The starting design was an antibody Fv set against a helical surface of a histidine kinase from Acetobacteraceae, possibly a single domain of that protein.

Target: MSPPEDHLTQAERHVREGEGRVAHLVAILAELEADNHPLAADQARQVLATIRRSLELARDHLRIEREARGIGP

Starting design: VH: EVQLVESGGGLVQPGGSLRLSCAASGFTVGDVIIHWVRQAPGKGLEWVASILHGLGYIYYADSVKGRFTISADTSKNTAYLQMNSLRAEDTAVYYCARFPIRGRRRRIRALDYWGQGTLVTVSS VL: DIQMTQSPSSLSASVGDRVTITCRASQSVSRWLAWYQQKPGKAPKLLIYSTSNLYSGVPSRFSGSRSGTDFTLTISSLQPEDFATYYCQQSGGSITVLTFGQGTKVEIK

The two are predicted to dock like this:
């Protein structure tokens, strides 16, 4: 029997990893803006928008796995 | 409003290849799980593969691993099933279906919309 | 892997009959079981989700229930449009790998 919490653990890890990737890219964007690299900053903003959308989906996945197990909303 | 349309089925010899398409409208293909489910003539439903493209989750039934590849193209709002090394037992109607994970519809936790299917026949 | 054993594989009934179809899961799927109706040449349609919730537009003569790993679809008074094949499907093990029962064909007597 593969327990449902294998998918819960996966969902928890992907949220943590996604939050880390967002935080990292926010820091890079701040450096690019401070050092006046506007083309690189624009590219970083596009990547940041993409990974923020992925993080939203990861959080949605975590919510559905928690709801399935009765672990709050 | 919400619609899934499969295409790409046909007659193919054993060992051949086909690519099926699942064109989605009324929702974004990367925000749901797309499942492929097949049904051999006179038989029941068999789950084949799934993709949650927005997170890069891809899963296959053991019967198709290594031969089938599921993918999606967000610019065309379409999921695909590339079928290689086809066998007679792959003969079936192939459906794509939606499994919502966002908003109020996430509580359905089932396949709420299905396409009408596309027939794949693998025969000499 | 979770297996769904559906019974009977077929049954014959008359309009007005009460029809009961059963699915057994090989291990717990919690309440996460759906029922689908399929007519010849058509795609399946969702009837019931999460054991007992009627999907939009589904008549109240359809109902679902659970006792442990045993799930039941009941049609309280069979109508001519209910002659079809019915499938259960679990999503309790995961939402990305699904398992269907083998189906129950409901035929006119």

None of these antibodies was made or assayed, so all structures and binding effects are predictions. Numbering runs sequentially along each chain.

In CDR-H2, heavy-chain Leu55 rested on target Leu57 and Ala58, and heavy-chain Tyr57 on target Gln10, His14 and His61. In CDR-H3, heavy-chain Arg102 formed salt bridges with target Glu56 and Asp60, and heavy-chain Arg106 with target Glu67. Light-chain Trp32 lay against target Ala68, and light-chain Ser94 against target His7. Each variant was compared with its parent, the best design up to then.

The first variant combined heavy-chain G54D with light-chain W32L and I95V. Gly54 had grazed target Ser54 and Leu57, Trp32 had covered Ala68, and Ile95 had skimmed His61, Ile64 and Glu65. The set seemed to help predicted binding greatly, and it became the parent. Leu32 reached both target Glu67 and Ala68, while Val95 packed on Ile64 and made a backbone hydrogen bond to Glu65. Heavy-chain Leu52, Phe99 and Ile101 also gained packing, so the smaller light-chain residues may have allowed closer seating, though no mutation was tested alone.

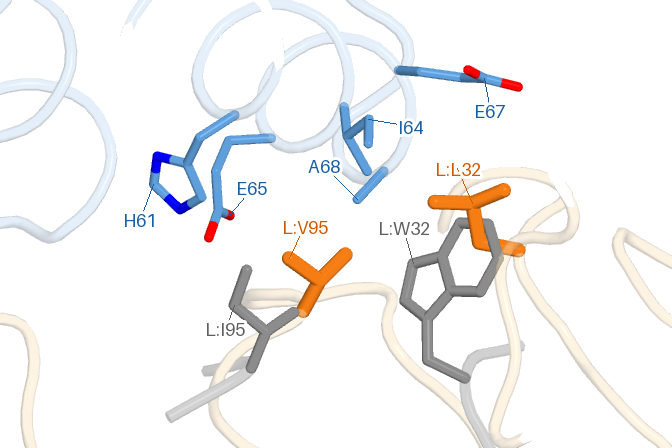
Light-chain I95V and W32L near target Ile64, Glu65, Glu67 and Ala68, with old side chains gray, new ones orange and target residues blue. Only one of the repeated predictions is pictured each time, with dashes for its possible hydrogen bonds; only those that persist from model to model count as bonds in the text.

Light-chain L32K and S94H replaced the leucine on target Glu67 and Ala68 and a serine hydrogen-bonded to target His7 and Glu65. The modelled grip loosened sharply. No reliable placement emerged, perhaps because lysine suited the nonpolar contact poorly or histidine crowded the serine's site.

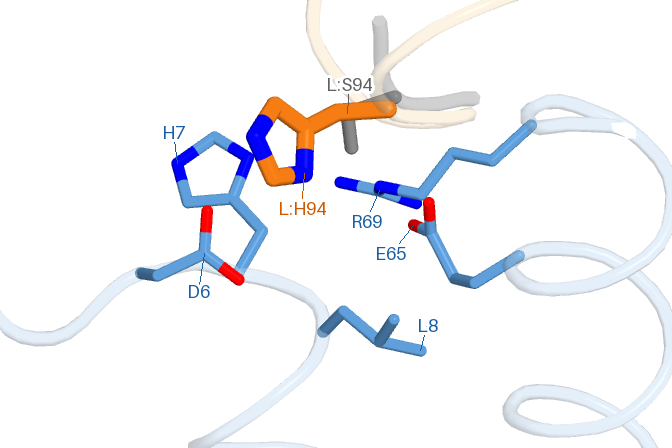
Light-chain S94H near target His7, Glu65 and Arg69.

Heavy-chain D54Q and R102N came with light-chain V95S. Asp54 had brushed target Leu57, Arg102 had paired with Glu56, and Val95 had held Ile64 and Glu65. This variant was expected to bind less tightly. Gln54 packed on target Leu57, but Asn102 lost the salt bridge and Ser95 had no lasting contact. Giving up both a charge pair and nonpolar packing probably outweighed the gain.

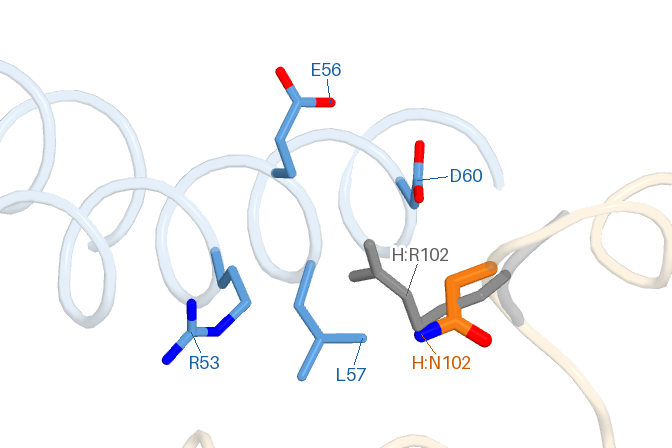
Heavy-chain R102N near target Glu56, Leu57 and Asp60.

Heavy-chain L55E changed the leucine lying on target Leu57, Ala58 and His61, and light-chain G93N changed a glycine whose backbone bonded to target Arg69. The pair appeared to hurt predicted binding badly. The antibody could not be positioned with confidence. Burying a carboxylate against leucine and alanine is costly, which makes Glu55 the likelier cause.

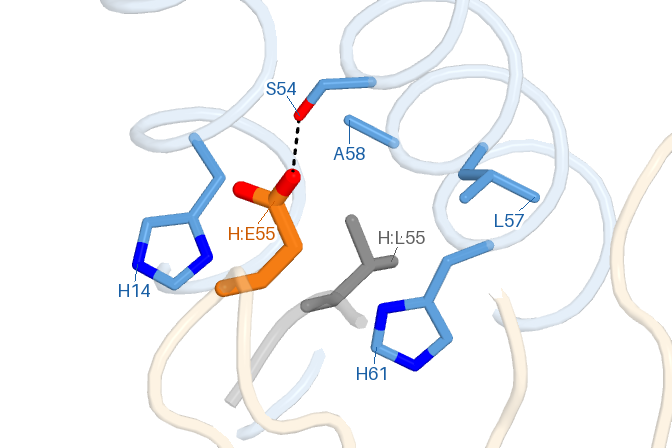
Heavy-chain L55E near target Leu57, Ala58 and His61.

Heavy-chain H53D was joined by light-chain L32Y and T96F. His53 had made no regular contact, Leu32 had packed on target Glu67 and Ala68, and Thr96 had skirted His7, His61 and Glu65. The computed hold became far weaker. With no dependable pose, the cause stayed uncertain, although two added aromatic rings might have crowded the light-chain side.

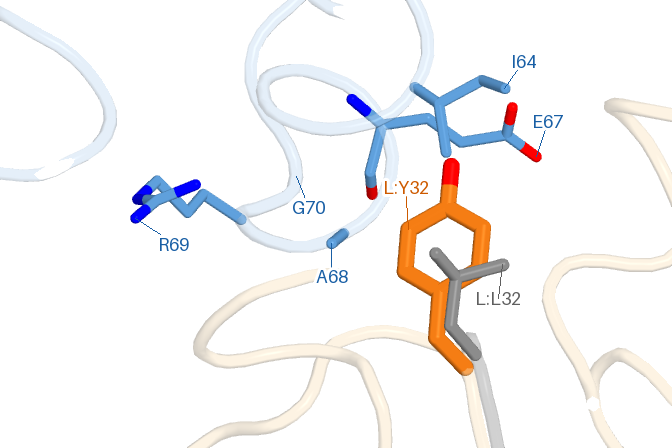
Light-chain L32Y near target Ile64, Glu67 and Ala68.

Heavy-chain R107S and R109G accompanied light-chain L32I. Arg107 had lacked a stable contact, Arg109 had packed on target Ile64 and bridged to Glu67 while close to the positive Arg63, and Leu32 had touched Glu67 and Ala68. The variant was predicted to bind about as tightly as the parent, which was kept. Gly109 gave up the salt bridge, but Ile32 added packing on target Ile64. That gain and reduced repulsion may have offset the loss.

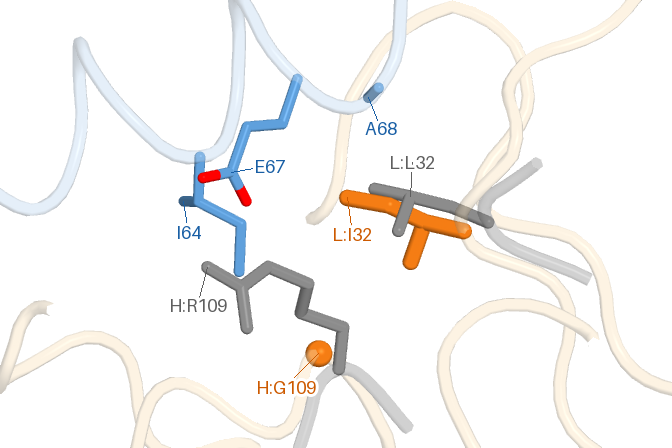
Light-chain L32I and heavy-chain R109G near target Ile64, Glu67 and Ala68.

Heavy-chain Y59A and R102E removed a tyrosine that packed on target His7 and bonded to Gln10, and the arginine paired with target Glu56. These mutations seemed to harm modelled binding. Ala59 only grazed target His7, and Glu102 only grazed Asp60. Heavy-chain Tyr57 picked up contacts, apparently too little to repay a lost ring and an acid placed beside target acids.

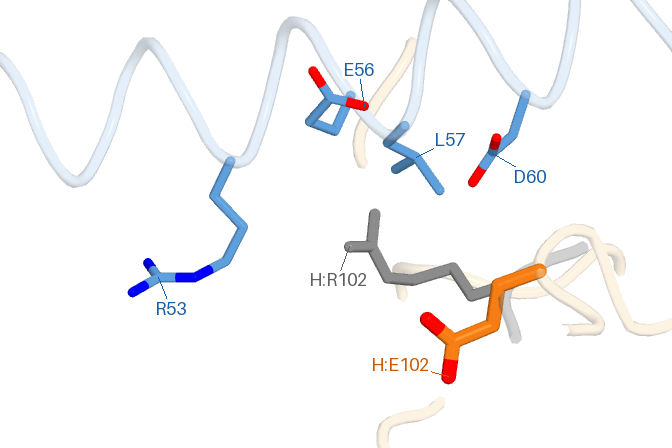
Heavy-chain R102E near target Glu56, Leu57 and Asp60.

Heavy-chain Y57N was combined with light-chain V95L and T96S. Tyr57 had spanned target Gln10, His14 and His61, hydrogen-bonding to His14; Val95 had sat on Ile64, and Thr96 had made only glancing contacts. The predicted grip slackened greatly. No convincing complex formed. Asparagine could hardly cover the tyrosine's surface, and leucine may have overfilled the valine's place.

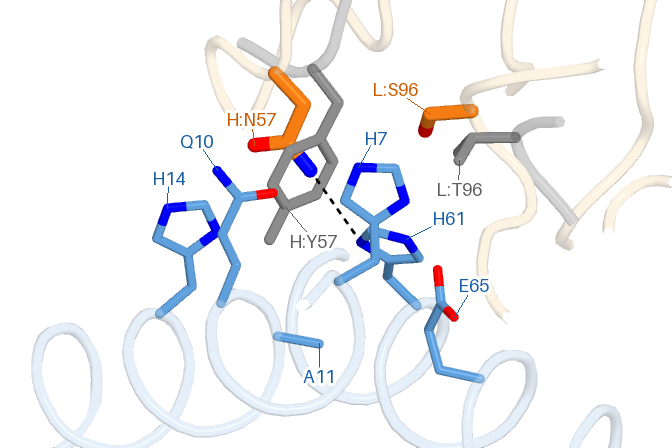
Heavy-chain Y57N and light-chain T96S near target His7, Gln10, His14 and His61.

Heavy-chain D31F and light-chain S94Y put rings where Asp31 had leaned on target Leu57 and Ser94 had bonded to target His7 and Glu65. Much weaker binding was predicted. The pose was unresolved, as it had been with histidine at light-chain 94, suggesting little room there, though neither ring was tried alone.

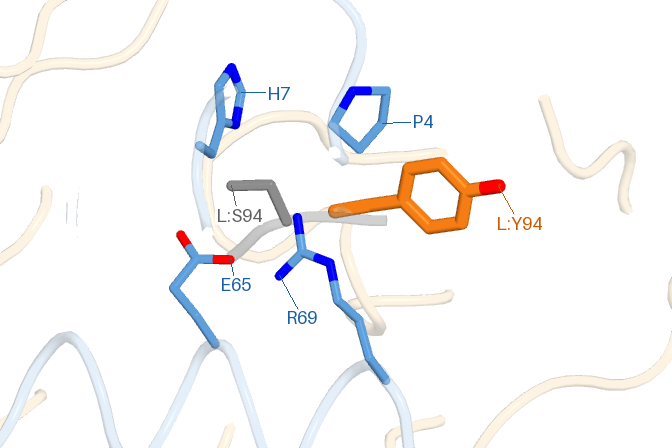
Light-chain S94Y near target His7, Glu65 and Arg69.

Heavy-chain L55V and light-chain V95I altered the leucine on target Leu57, Ala58 and His61 and the valine on target Ile64. The pair appeared very damaging to computed binding. No trustworthy pose remained. Ile95 had been compatible with a pose in the starting design, so the shorter reach of Val55 was a suspect, possibly compounded by the extra bulk at 95.

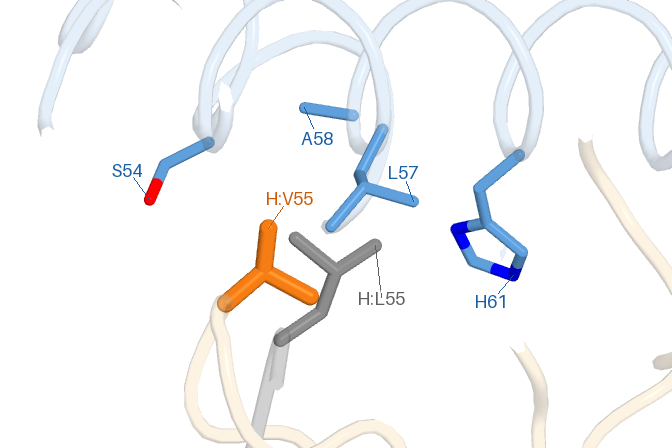
Heavy-chain L55V near target Leu57, Ala58 and His61.

Heavy-chain R109Y came with light-chain G93E. Arg109 had contacted target Ile64 and Glu67 close to Arg63, and Gly93 had bonded to target Arg69 through its backbone. The modelled grip tightened, and this variant became the parent. Tyr109 kept the Ile64 packing, shedding both the salt bridge and the like-charge contact, while Glu93 kept the backbone bond. Heavy-chain Tyr59 and Gly103 gained hydrogen bonds to target His7 and Asp60, respectively. Less positive charge near the target's arginines may have helped.

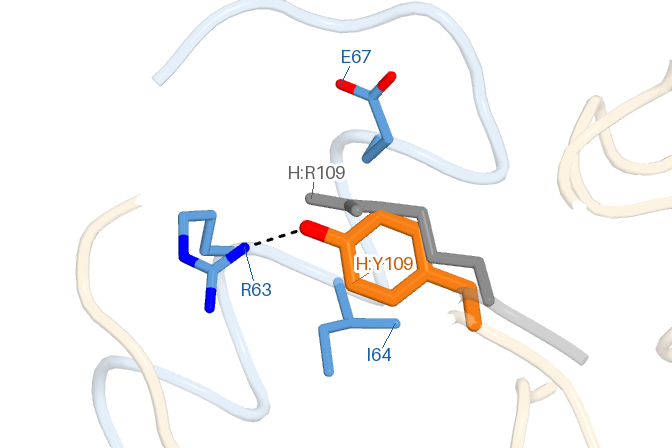
Heavy-chain R109Y near target Arg63, Ile64 and Glu67.

Heavy-chain G30D and Y109S were made with light-chain V97I. Gly30 had brushed target Leu57, Tyr109 had packed on target Ile64, and Val97 had made no consistent contact. This design was expected to bind more tightly and was carried forward. All three new side chains touched the target only lightly. However, heavy-chain Asp54 now bonded to target Ser54 and packed on Leu57, and heavy-chain Arg107 reached target Ile64, so the benefit was probably indirect.

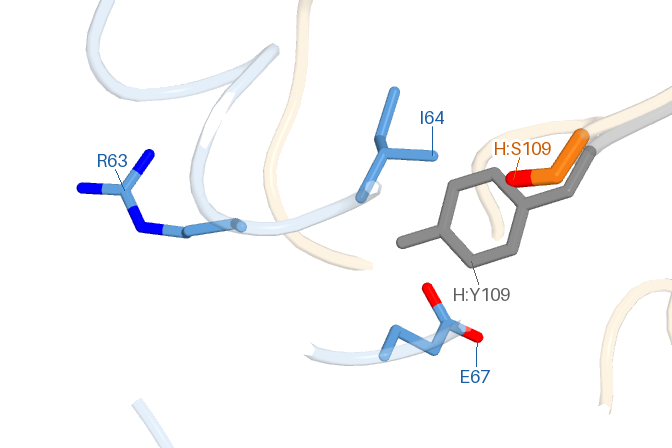
Heavy-chain Y109S near target Arg63, Ile64 and Glu67.

Heavy-chain Y57T accompanied light-chain L32D and I97Q. Tyr57 had covered target Gln10, His14 and His61, Leu32 had lain on Glu67 and Ala68, and Ile97 had skimmed His7. The set seemed to hurt predicted binding severely. The model found no secure placement. Losing the tyrosine's broad contact and putting an acid beside target Glu67 were both plausible causes.

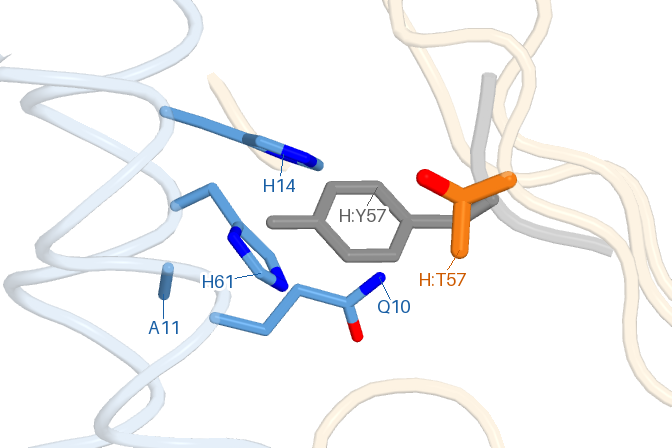
Heavy-chain Y57T near target Gln10, His14 and His61.

Heavy-chain S109Y and A110G changed a serine grazing target Ile64 and Glu67 and an alanine with no settled contact. The computed hold strengthened, giving a new parent. Tyr109 packed on both target residues, heavy-chain Arg102 bridged to target Glu56, and heavy-chain Arg107 traded target Glu67 for Asp60. Heavy-chain Arg104 also lost its contact with target Arg63. Gly110 made no steady contact but may have let the loop resettle around the restored ring.

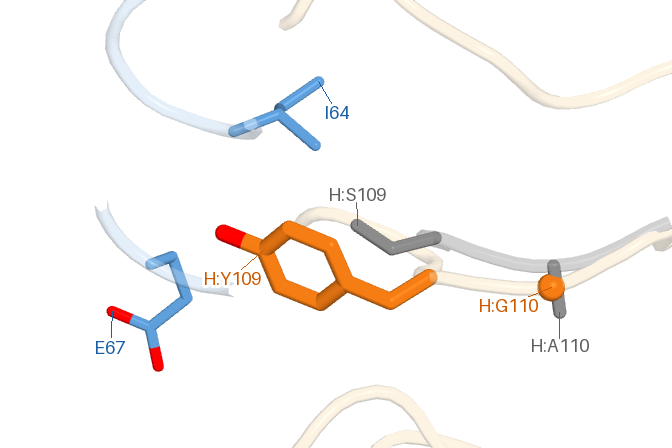
Heavy-chain S109Y and A110G near target Ile64 and Glu67.

Heavy-chain D30N and Y109T were joined by light-chain E93R. Asp30 had brushed target Leu57, Tyr109 had covered Ile64 and Glu67, and Glu93 by now packed against and hydrogen-bonded to His7. The variant was predicted to bind less tightly. Arg93 kept only the backbone bond to target Arg69, Thr109 made slight contact, and Asn30 grazed target Arg53. The lost contacts, including the heavy-chain Arg102 salt bridge, probably shared the blame.

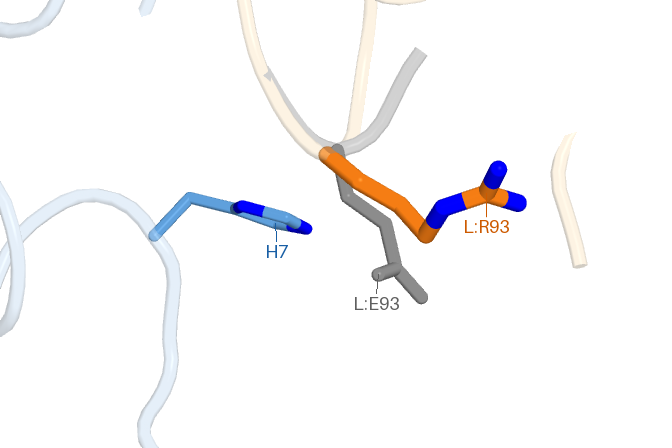
Light-chain E93R near target His7.

Heavy-chain D30H, L52I and G103L replaced the aspartate near target Leu57, a leucine on His61 and a glycine whose backbone bonded to Asp60. They appeared to reduce modelled binding. His30 packed on target Arg53 and Ile52 still met His61, but Leu103 lost the backbone bond and heavy-chain Asp54 lost its contacts. The loop may have needed glycine's flexibility at 103.

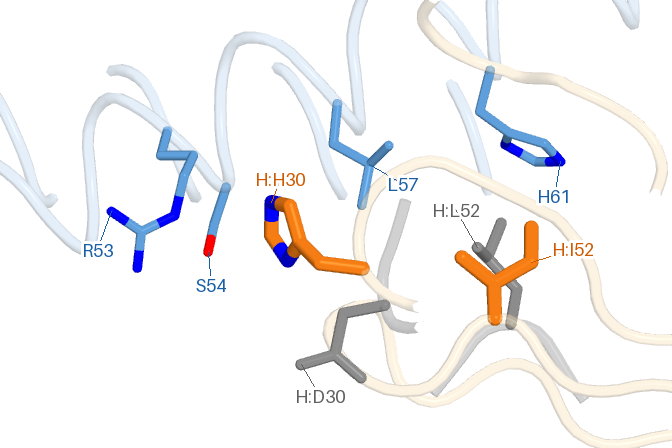
Heavy-chain L52I and D30H near target Arg53, Leu57 and His61.

Heavy-chain D31P, Y57W and R107Q came together. Asp31 had skimmed target Leu57, Tyr57 had bonded to His14 and packed beside it, and Arg107 had bridged to Asp60 and touched Ile64. The predicted grip became far looser. No credible pose was found. Tryptophan lacks tyrosine's hydroxyl and is bulkier, but the rigid proline or lost salt bridge could also have been responsible.

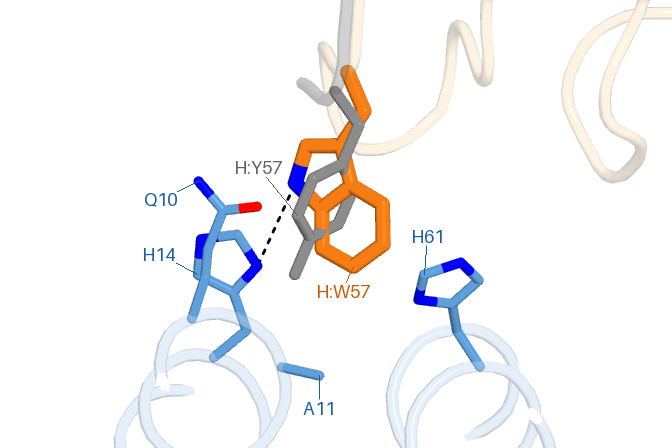
Heavy-chain Y57W near target Gln10, His14 and His61.

Heavy-chain D54G was combined with light-chain E93L and I97Y. Asp54 had engaged target Ser54 and Leu57, Glu93 had bonded to His7, and Ile97 had brushed His7. Binding was expected to be much weaker. Gly54 barely reached the target, Leu93 retained only the backbone bond to target Arg69, and Tyr97 found no steady partner. Losing polar contacts on both chains, along with the heavy-chain Arg102 salt bridge, likely explained the drop.

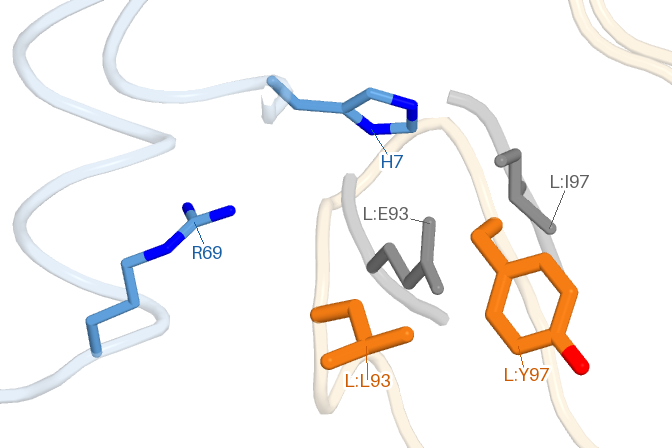
Light-chain E93L and I97Y near target His7 and Arg69.

The best design overall was the parent produced by heavy-chain S109Y and A110G. It carried heavy-chain G30D, G54D, R109Y and A110G and light-chain W32L, G93E, I95V and V97I. Its interface was confidently modelled, and its predicted binding was far better than the start's.

Final design: VH: EVQLVESGGGLVQPGGSLRLSCAASGFTVDDVIIHWVRQAPGKGLEWVASILHDLGYIYYADSVKGRFTISADTSKNTAYLQMNSLRAEDTAVYYCARFPIRGRRRRIYGLDYWGQGTLVTVSS VL: DIQMTQSPSSLSASVGDRVTITCRASQSVSRLLAWYQQKPGKAPKLLIYSTSNLYSGVPSRFSGSRSGTDFTLTISSLQPEDFATYYCQQSGESVTILTFGQGTKVEIK

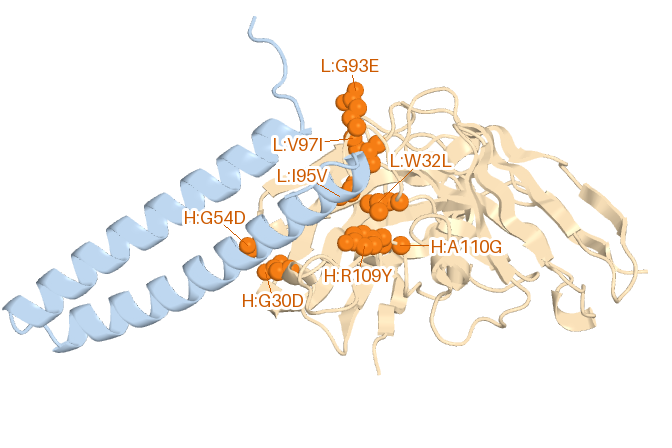
The final complex, with the target pale blue, the antibody pale orange and side chains that differ from the start as orange spheres.

The predictions favored nonpolar cover for target Leu57, Ala58, His61, Ile64 and Ala68. Heavy-chain Leu52, Leu55, Phe99, Ile101 and Tyr109 supplied it, together with light-chain Val95 and a leucine or isoleucine at light-chain 32. Target His7, Gln10 and His14 suited the rings and hydroxyls of heavy-chain Tyr57 and Tyr59.

Around that core, the models favored arginines at heavy-chain 102 and 107 for target Glu56 and Asp60, and a glycine at heavy-chain 103. They also favored hydrogen bonds from heavy-chain Asp54 to target Ser54, light-chain Glu93 to target His7, and the small light-chain Ser94 to target Glu65.

Since mutations always came in groups, the warnings remain inferences. The predictions argued against replacing heavy-chain Leu55, Tyr57 or Arg102, putting charge at light-chain 32, adding rings at light-chain 94, and crowding positive charge near target Arg63.